# Side-chain substitutions in an antibody Fv directed at an EF-Tu-like domain

The target is a translation elongation factor EFTu-like domain-containing protein from the unclassified Parcubacteria group.

Target sequence, possibly a single domain: MNHQAEFEIQDVFYIEGRGVVVAGKLLSGELKPGMGTEINGKTSGVKSIEVFNRKADALRAGESAGILLSDVKKEDVSRGTILSF

Starting Fv, numbered sequentially along each chain: VH: EVQLQESGPSLVKPSQTLSLTCSVTGDSSTFLYWSWIRKFPGNKLEYMGYIIFGIETGYHPSLKSRISITRDTSKNQYYLQLNSVTTEDTATYYCASEYGVVWGAGTTVTVSS VL: DIVLTQSPATLSVTPGDSVSLSCRASQSVSSYLHWYQQKSHESPRLLIKYASTLLSGIPSRFSGSGSGTDFTLSINSVETEDFGMYFCQQASTKHVTFGGGTKLEIK

Modelled complex:
């Protein structure tokens, strides 16, 4: 599987009514909604890319954001983890 | 349920630094960003700035040279520091959660000799 | 700075009247315009986000409309608890600004 983006988790949030958000920095590639990653053997998808007061259409290397993930629990992700998409 | 409470001095002398604390109780992981807003005499609101995810801040351009918003995750507290205050900084200061869904009660700060 | 001009500055009405409050932006803010209510000695309360999205728990007599530069907050059949200050806020950029407010008061 080609990795199109690598995202470093700096903090993890659970947002009531929305789900798990991993905050951090994109180290390489380009990240867009709909891209998938594997966490604990299960596929988790990017539901949205959260920035101040809006959702971004894409995240580019060097940029920071919160990534709303599908199908994951807060305890399944941790600070310092690099997610590959 | 998330609750916010501002604390700090009610009187600060000109040229000093104003330091305020926003203490958060409840599940603070419910919100993505936190803001400081102030209300001047005469009912004018000014958005001072925000901190999001604890990793990015944005400040009102007129305050950029003297404002700092920081977070202490271990204490569940957010801080406002405003340097070199003048009487024009006299206001009621609020901390607020994402979109102002939850606001603190506000703390009135007078800048006077 | 994106300047938000609210009009009228004061609106005096009798309970049961329907009203519209105007917010005009000096440049387009798209739909990144929010409305707040602040009663005397209380903190502001968010009513409407993104120009027209009513927050849960806010009475359906409140509604918002507009995009770009011209925005309206409407209150159908004003109730006594609605009197107070109303502020618009734009967050289309990281430099968030508020309007000067409209005071809704009893006639």
């Amino acid at each position: 599987m080609n990795h199109q983006a690598e995202f470093e988790i700096q903090d993890v949030f659970y947002i009531e009514g929305r789900g798990v958000v991993v905050a951090g920095k994109l180290l390489s590639g380009e990240l867009k909604p709909g891209m998938g990653t594997e966490i604990n053997g299960k596929t988790s998808g990017v539901k949205s890319i959260e920035v101040f007061n809006r959702k971004a259409d894409a995240l580019r290397a060097g940029e920071s954001a919160g990534i709303l993930l599908s199908d994951v629990k807060k305890e399944d992700v941790s600070r310092g983890t690099i997610l590959s998409f | 349920e998330v609750q916010l409470q501002e604390s700090g001095p009610s009187l600060v002398k000109p040229s000093q630094t104003l330091s305020l604390t926003c203490s958060v109780t409840g599940d603070s992981s419910t919100f993505l960003y936190w803001s400081w807003i102030r209300k001047f005499p005469g009912n004018k609101l000014e958005y001072m700035g925000y901190i999001i995810f604890g990793i990015e801040t944005g400040y009102h351009p007129s305050l950029k040279s003297r404002i700092s918003i920081t977070r202490d995750t271990s204490k569940n507290q957010y801080y406002l520091q405003l340097n070199s205050v003048t009487t024009e900084d006299t206001a009621t200061y609020y901390c607020a959660s994402e979109y102002g869904v939850v606001w603190g009660a506000g703390t009135t700060v007078t800048v006077s000799s | 700075d994106i300047v938000l001009t609210q009009s009228p500055a004061t609106l005096s009405v009798t309970p049961g009247d329907s009203v519209s409050l105007s917010c005009r932006a000096s440049q387009s803010v798209s739909s990144y315009l929010h409305w707040y209510q602040q009663k005397s000695h209380e903190s502001p309360r968010l009513l409407i986000k993104y120009a027209s999205t009513l927050l849960s728990g806010i009475p359906s007599r409140f509604s918002g409309s507009g995009s770009g530069t011209d925005f309206t907050l409407s209150i159908n059949s004003v109730e006594t608890e609605d009197f107070g200050m109303y502020f618009c806020q734009q967050a289309s950029t990281k430099h968030v600004t508020f309007g000067g407010g409209t005071k809704l008061e009893i006639k």

All structures and changes in binding described here are computed predictions, not laboratory measurements.

Step 1. Heavy-chain Ser29Val and Phe53Tyr are made together. Ser29, in CDR-H1, hydrogen-bonds to the backbone of target Tyr14, while Phe53, in CDR-H2, rests against target Phe13, Ala23, Glu50, Ala65 and Gly66. With both installed, the Fv is predicted to be a far inferior binder to the starting design. No reliable pose emerges. Valine removes a hydrogen-bonding hydroxyl and tyrosine brings one into largely nonpolar surroundings, so either could be responsible.

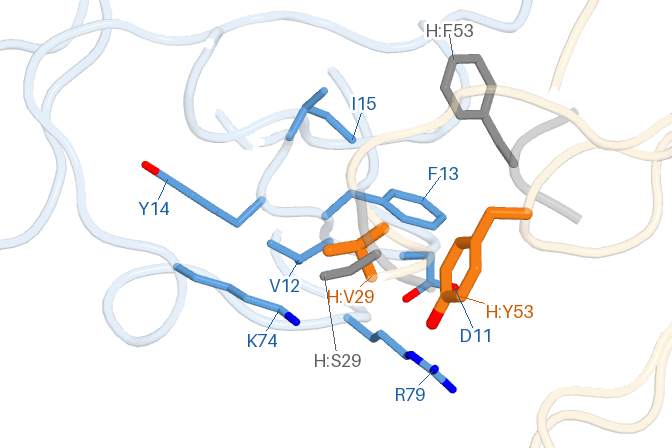
Heavy-chain Ser29Val and Phe53Tyr are laid onto the earlier pose near target Asp11, Phe13, Tyr14 and Ile15, with old side chains gray, new ones orange and target residues blue. In every panel, a dashed line is a polar contact in that particular model; the discussion ignores those that don't recur across predictions.

Step 2. Heavy-chain Tyr50Arg is paired with light-chain His34Thr. Tyr50, in CDR-H2, packs against target Phe52, and His34, in CDR-L1, only grazes target Asn53. In this variant, predicted recognition of the target is much poorer than in the starting design. The complex cannot be modelled with confidence. A flexible, charged arginine may be a poor replacement for a ring beside the target's phenylalanine, although the threonine may contribute too.

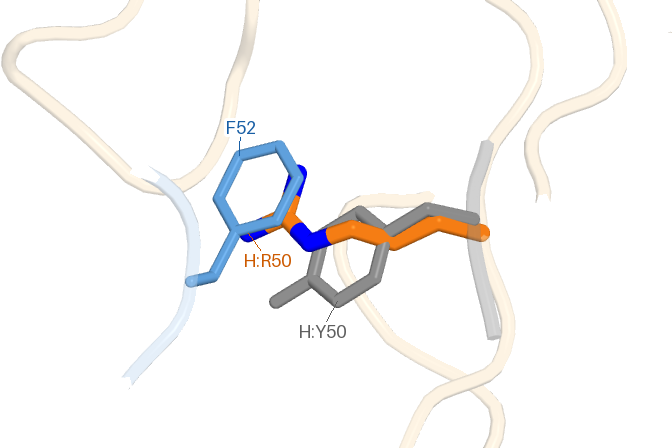
Heavy-chain Tyr50Arg is laid onto the earlier pose beside target Phe52.

Step 3. Heavy-chain Ile52Phe alters a CDR-H2 residue that packs only against target Phe52. Introducing it raises the predicted affinity, and this variant becomes the best design so far. The new ring touches target Glu50, Val51, Phe52 and Ala65. Nearby, heavy-chain Phe53 gives up target Ala65 and gains Val21, while heavy-chain Ile55 gains target Ala23 and Ala65. The larger, flatter side chain probably covers surface that isoleucine cannot reach.

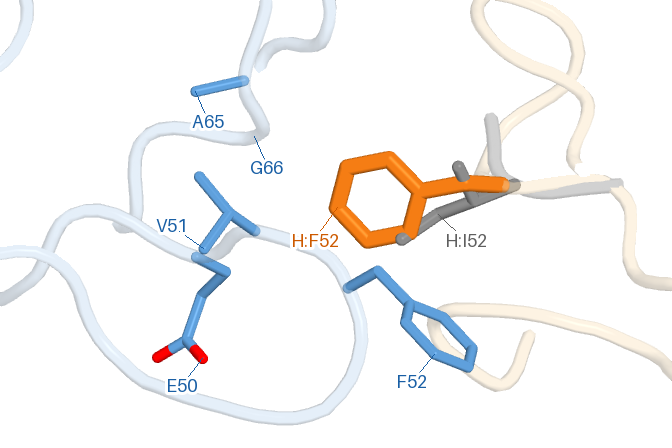
Heavy-chain Ile52Phe is shown with target Glu50, Val51, Phe52, Ala65 and Gly66.

Step 4. Heavy-chain Ser29Ile replaces a serine that now only brushes target Tyr14, Ile15 and Glu16. The computed result is a far looser binder than the best design so far, and the serine stays. Isoleucine finds no lasting contact. Heavy-chain Phe31 gains target Ile15, and heavy-chain Asp27 leaves the like-charged target Glu16, but heavy-chain Phe52 and Ile55 lose target Glu50 and Ala65, respectively. A bulky side chain here seems to disturb the fit as far away as CDR-H2.

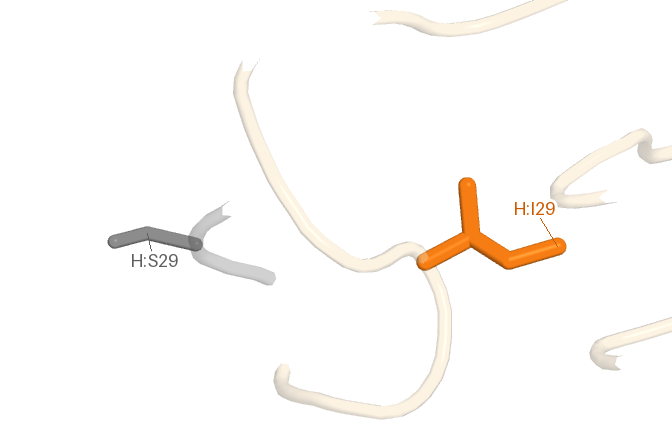
Heavy-chain Ser29Ile is shown with the old binder laid onto the new pose and no target residue close enough to draw.

Step 5. Heavy-chain Ser29Trp accompanies heavy-chain Phe52Tyr. The serine lies lightly against target residues 14 to 16, and the phenylalanine covers target Glu50, Val51, Phe52 and Ala65. The predicted effect on binding is strongly unfavorable, so neither is kept. No dependable pose is found. Tryptophan fits the suspicion that position 29 has little room, which leaves the cost of the tyrosine hydroxyl unknown.

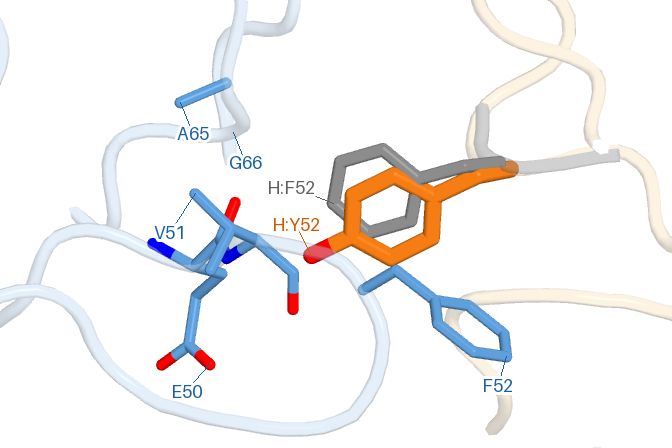
Heavy-chain Phe52Tyr is shown with target Glu50, Val51, Phe52, Ala65 and Gly66.

Step 6. Heavy-chain Phe31Arg is combined with light-chain Tyr50Asp. Phe31, in CDR-H1, just reaches target Ile15, and Tyr50, in CDR-L2, hydrogen-bonds to the backbone of target Asn53. With these installed, the Fv is expected to be an inferior binder, and both are dropped. Neither new residue holds a steady contact. Heavy-chain Tyr33 also loses its hydrogen bond to target Asn53, and CDR-H2 packing on target Glu50 and Ala65 thins. Aspartate is probably too short to replace the tyrosine's bond, but its share of the loss is unclear.

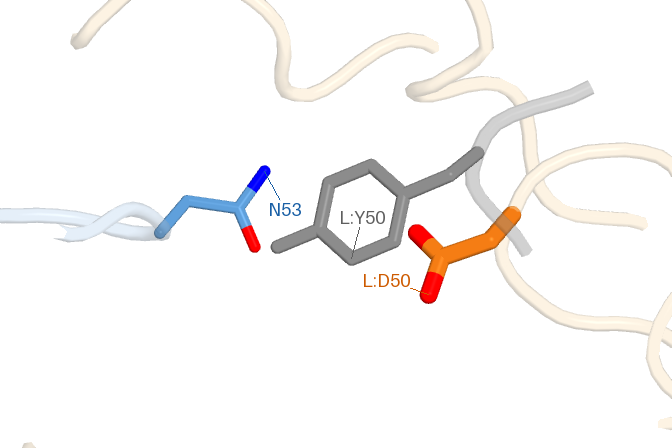
Light-chain Tyr50Asp is shown beside target Asn53.

Step 7. Heavy-chain Thr30Ser and Gly54Asn come next. Thr30, in CDR-H1, skims target Ile15, while Gly54, in CDR-H2, has no consistent partner. Predicted recognition improves over the best design so far, and both substitutions are carried forward. Ser30 remains peripheral, near target Ile15 and Glu16, whereas Asn54 packs against target Asp11 and hydrogen-bonds to it. An amide suits this acidic strand residue and offers a plausible explanation, though neither substitution is tested alone.

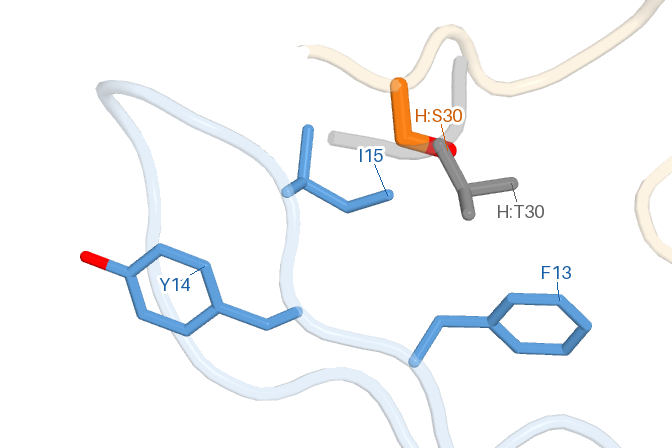
Heavy-chain Thr30Ser is shown with target Phe13, Tyr14 and Ile15.

Step 8. Heavy-chain Leu32Ile is made with heavy-chain Tyr50Lys. Leu32, in CDR-H1, lies against target Ile15, Arg18 and Glu50, and Tyr50 against target Phe52. Introducing the pair sharply lowers the predicted affinity, and it is discarded. Ile32 misses target Arg18. Lys50 still touches target Phe52 and hydrogen-bonds to target Asn53, and heavy-chain Tyr33 gains hydrogen bonds too. However, light-chain Ala91 loses its backbone bond to target Asn53, light-chain Val96 leaves target Phe52, and heavy-chain Tyr99 leaves target Asn53. The added polar contacts apparently cannot make up for the original fit around this loop.

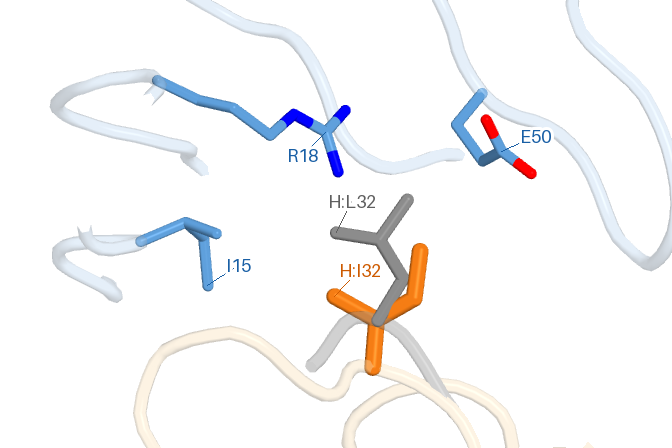
Heavy-chain Leu32Ile is shown with target Ile15, Arg18 and Glu50.

Step 9. Heavy-chain Tyr33Val is joined by light-chain Tyr32Phe. Tyr33, in CDR-H1, packs on target Phe52 and hydrogen-bonds to Asn53, while Tyr32, in CDR-L1, lies along target Arg54. The variant is modelled as a looser binder than the best design so far and is set aside. Both replacements keep their packing partners, but the hydrogen bond disappears, as does the contact between heavy-chain Phe52 and target Phe52. Valine, lacking both ring and hydroxyl, is the likelier cause, though the two effects are not separated.

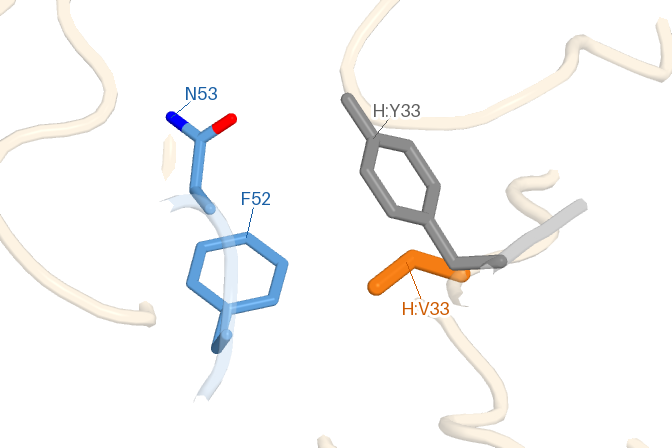
Heavy-chain Tyr33Val is shown with target Phe52 and Asn53.

Step 10. Heavy-chain Leu32Trp and Phe52Tyr enlarge two packing residues. The leucine meets target Ile15, Arg18 and Glu50, and the phenylalanine spans target residues 50 to 52 and Ala65. The computed effect on binding is highly unfavorable, and neither is retained. The model yields no trustworthy pose. Tryptophan may overfill the leucine's space, and the tyrosine, again paired with a bulky substitution, cannot be judged separately.

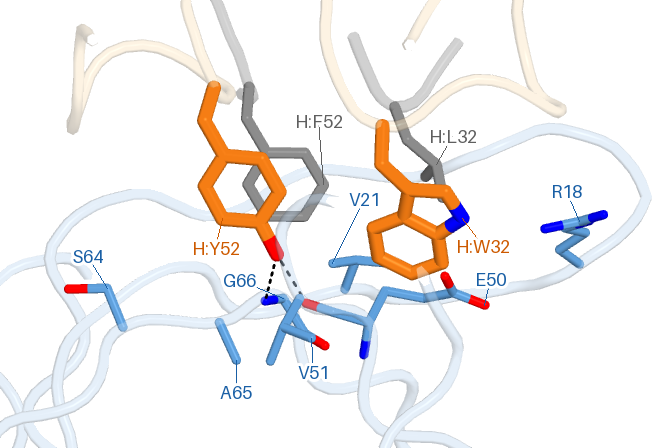
Heavy-chain Leu32Trp and Phe52Tyr are shown with target Arg18, Val21, Glu50, Val51 and Ala65.

Step 11. Heavy-chain Tyr50Thr and Phe52Ile replace two rings that both touch target Phe52, the second also covering target Glu50, Val51 and Ala65. With these installed, the Fv is predicted to be a far inferior binder, so the rings remain. Thr50 has no stable contact and Ile52 only grazes the surface. Heavy-chain Ile55 loses target Ser64 and Ala65, and light-chain Ala91 loses its bond to target Asn53. New contacts from heavy-chain Tyr99 to target Asn53 and Arg54, and from light-chain Tyr32 to target Asp57, suggest a shifted pose that fails to replace the aromatic packing.

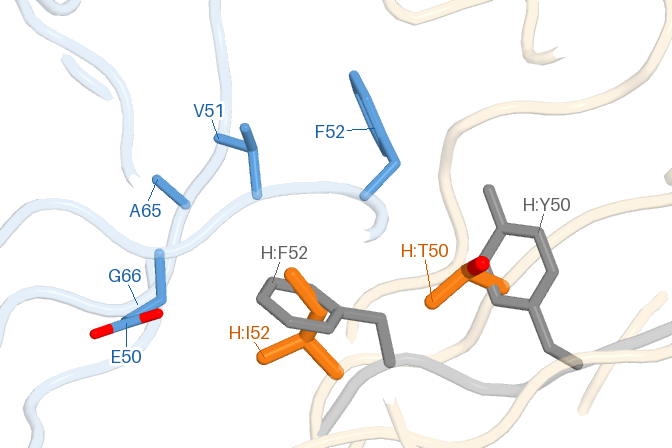
Heavy-chain Phe52Ile and Tyr50Thr are shown with target Glu50, Val51, Phe52, Ala65 and Gly66.

Step 12. Heavy-chain Phe52Gly is coupled with light-chain Ala91Leu. The phenylalanine covers target residues 50 to 52 and Ala65, while Ala91, in CDR-L3, packs on target Asn53 and hydrogen-bonds to it through the backbone. Predicted recognition is far poorer than in the best design so far, and the pair is rejected. No convincing complex results. Glycine presumably leaves a cavity, and leucine may crowd a close backbone approach.

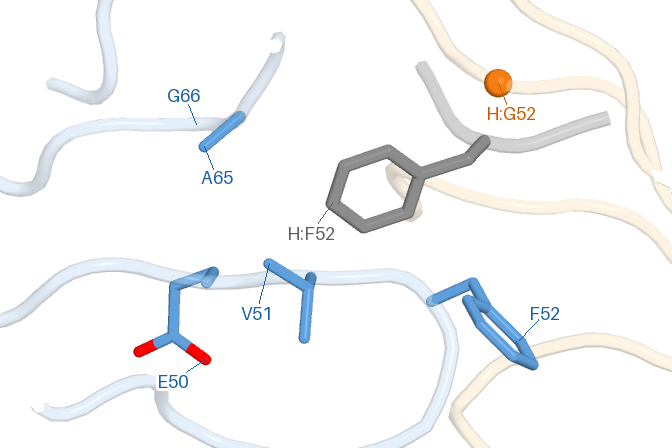
Heavy-chain Phe52Gly is shown with target Glu50, Val51, Phe52, Ala65 and Gly66.

Step 13. Heavy-chain Ile55Val is made alongside light-chain Lys94Asn. Ile55, in CDR-H2, sits on target Gln10, Ala23, Ser64 and Ala65, and Lys94, in CDR-L3, packs against target Phe52. Introducing them greatly lowers the predicted affinity, so both are abandoned. Val55 no longer reaches target Ala65, and Asn94 hardly meets target Phe52. Each shortening removes some nonpolar contact, but these modest changes do not fully explain so large a drop.

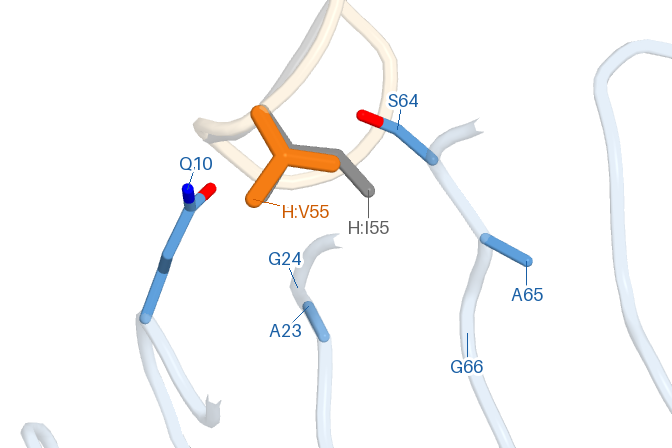
Heavy-chain Ile55Val is shown with target Gln10, Ala23, Gly24, Ser64, Ala65 and Gly66.

Step 14. Heavy-chain Leu32Gln is paired with heavy-chain Ile55Phe. Leu32 contacts target Ile15, Arg18 and Glu50, and Ile55 contacts target Gln10, Ala23, Ser64 and Ala65. The modelled binder is much looser than the best design so far, which stays unchanged. Its pose is too uncertain to interpret. Glutamine puts a polar group beside target Ile15, and phenylalanine may be too large for the isoleucine's site. Either could impair the fit.

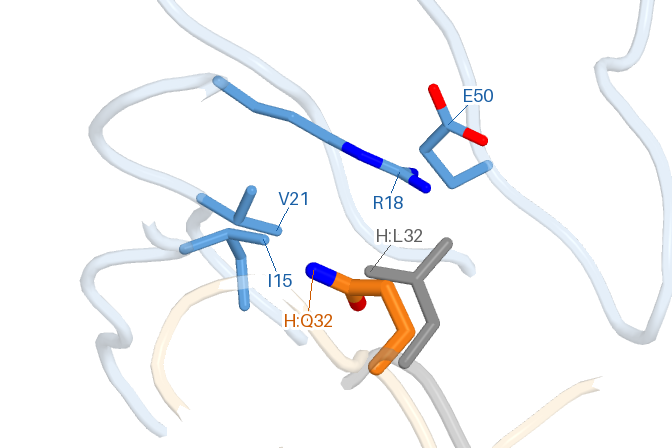
Heavy-chain Leu32Gln is laid onto the earlier pose with target Ile15, Arg18, Val21 and Glu50.

Step 15. Heavy-chain Ser29Asp accompanies heavy-chain Phe52Ile. The serine now brushes only target Glu16, while the phenylalanine packs across target residues 50 to 52 and Ala65. The predicted effect on binding is unfavorable, and the pair is not kept. Asp29 makes glancing contact with target residues 14 to 16, Ile52 retains only target Val51, and heavy-chain Ile55 loses target Gln10. Undoing the gain of step 3 could suffice as an explanation, although an acid near target Glu16 may add repulsion.

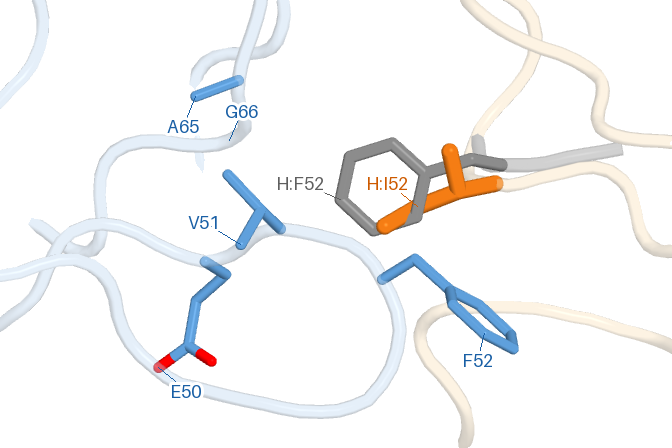
Heavy-chain Phe52Ile is shown with target Glu50, Val51, Phe52, Ala65 and Gly66.

Step 16. Heavy-chain Ser29Gly is combined with heavy-chain Tyr99Asp. Ser29 lightly touches target Glu16, and Tyr99, in CDR-H3, packs on target Asn53. With both installed, the Fv is predicted to be a superior binder and becomes the best design so far. Gly29 forms a backbone-to-backbone hydrogen bond with target Glu16, and heavy-chain Ser28 gains a hydrogen bond to the same residue. Asp99 scarcely touches target Asn53. Removing the side chain at position 29 may let CDR-H1 approach more closely, consistent with the losses in every variant carrying a larger residue there, but the aspartate may also contribute.

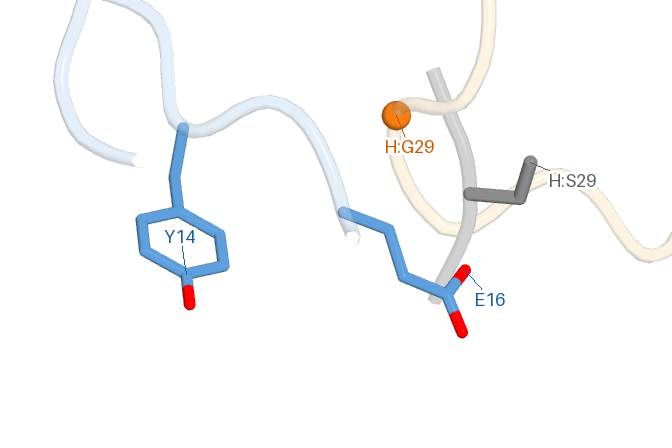
Heavy-chain Ser29Gly is shown with target Tyr14 and Glu16.

Step 17. Light-chain Ser92Asp changes a CDR-L3 residue whose backbone hydrogen-bonds to target Arg54. Predicted recognition is about equal to that of the best design so far, so the serine is retained. Asp92 keeps the backbone bond and adds a salt bridge to target Arg54, while heavy-chain Phe53 gains target Gly66. The cost of stripping water from the two charges may offset their attraction.

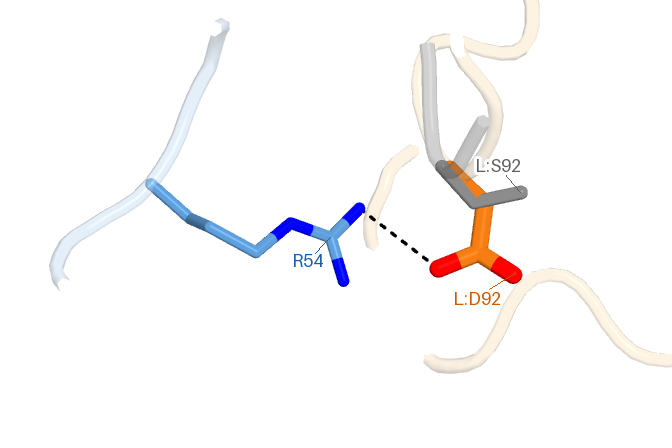
Light-chain Ser92Asp is shown beside target Arg54.

The best design overall is that of step 16, carrying heavy-chain Ser29Gly, Thr30Ser, Ile52Phe, Gly54Asn and Tyr99Asp with an unchanged light chain. Its interface is modelled with confidence, and it is predicted to bind far better than the starting Fv.

Final sequence: VH: EVQLQESGPSLVKPSQTLSLTCSVTGDSGSFLYWSWIRKFPGNKLEYMGYIFFNIETGYHPSLKSRISITRDTSKNQYYLQLNSVTTEDTATYYCASEDGVVWGAGTTVTVSS VL: DIVLTQSPATLSVTPGDSVSLSCRASQSVSSYLHWYQQKSHESPRLLIKYASTLLSGIPSRFSGSGSGTDFTLSINSVETEDFGMYFCQQASTKHVTFGGGTKLEIK

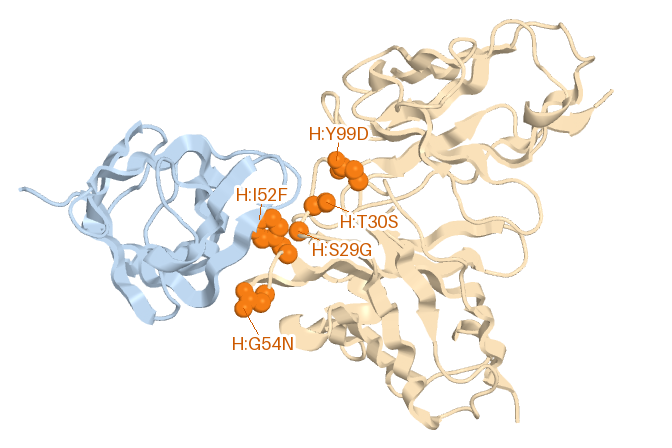
The whole final complex is shown with the target pale blue, the binder pale orange and side chains that differ from the start as orange spheres.

Against this target, the predictions favor close nonpolar packing bordered by hydrogen bonds. Target Phe52 is surrounded by heavy-chain Tyr33, Tyr50 and Phe52 and light-chain Lys94 and Val96. The clearest preference is for phenylalanine over isoleucine at heavy-chain 52. On the neighboring strands, the predictions favor keeping heavy-chain Leu32 against target Ile15, Phe53 over target Phe13, Ile15, Val21 and Ala23, and Ile55 over target Gln10, Ala23, Ser64 and Ala65, although these positions are changed only in pairs.

Around that core, the favored design has glycine at heavy-chain 29 and serine at 28 to meet target Glu16, asparagine at 54 for target Asp11, and glutamate at 98 in a salt bridge with target Arg18. Heavy-chain Tyr33 and the backbones of light-chain Ala91 and Ser92 hold target Asn53 and Arg54, with light-chain Tyr32 lying along the arginine.

The predictions disfavor bulk at heavy-chain 29, variants that replace the rings around target Phe52 with small or charged side chains, and variants that resize the packing residues on the strands. An extra hydrogen bond or salt bridge does not by itself promise tighter predicted binding, particularly when it comes at the expense of existing packing.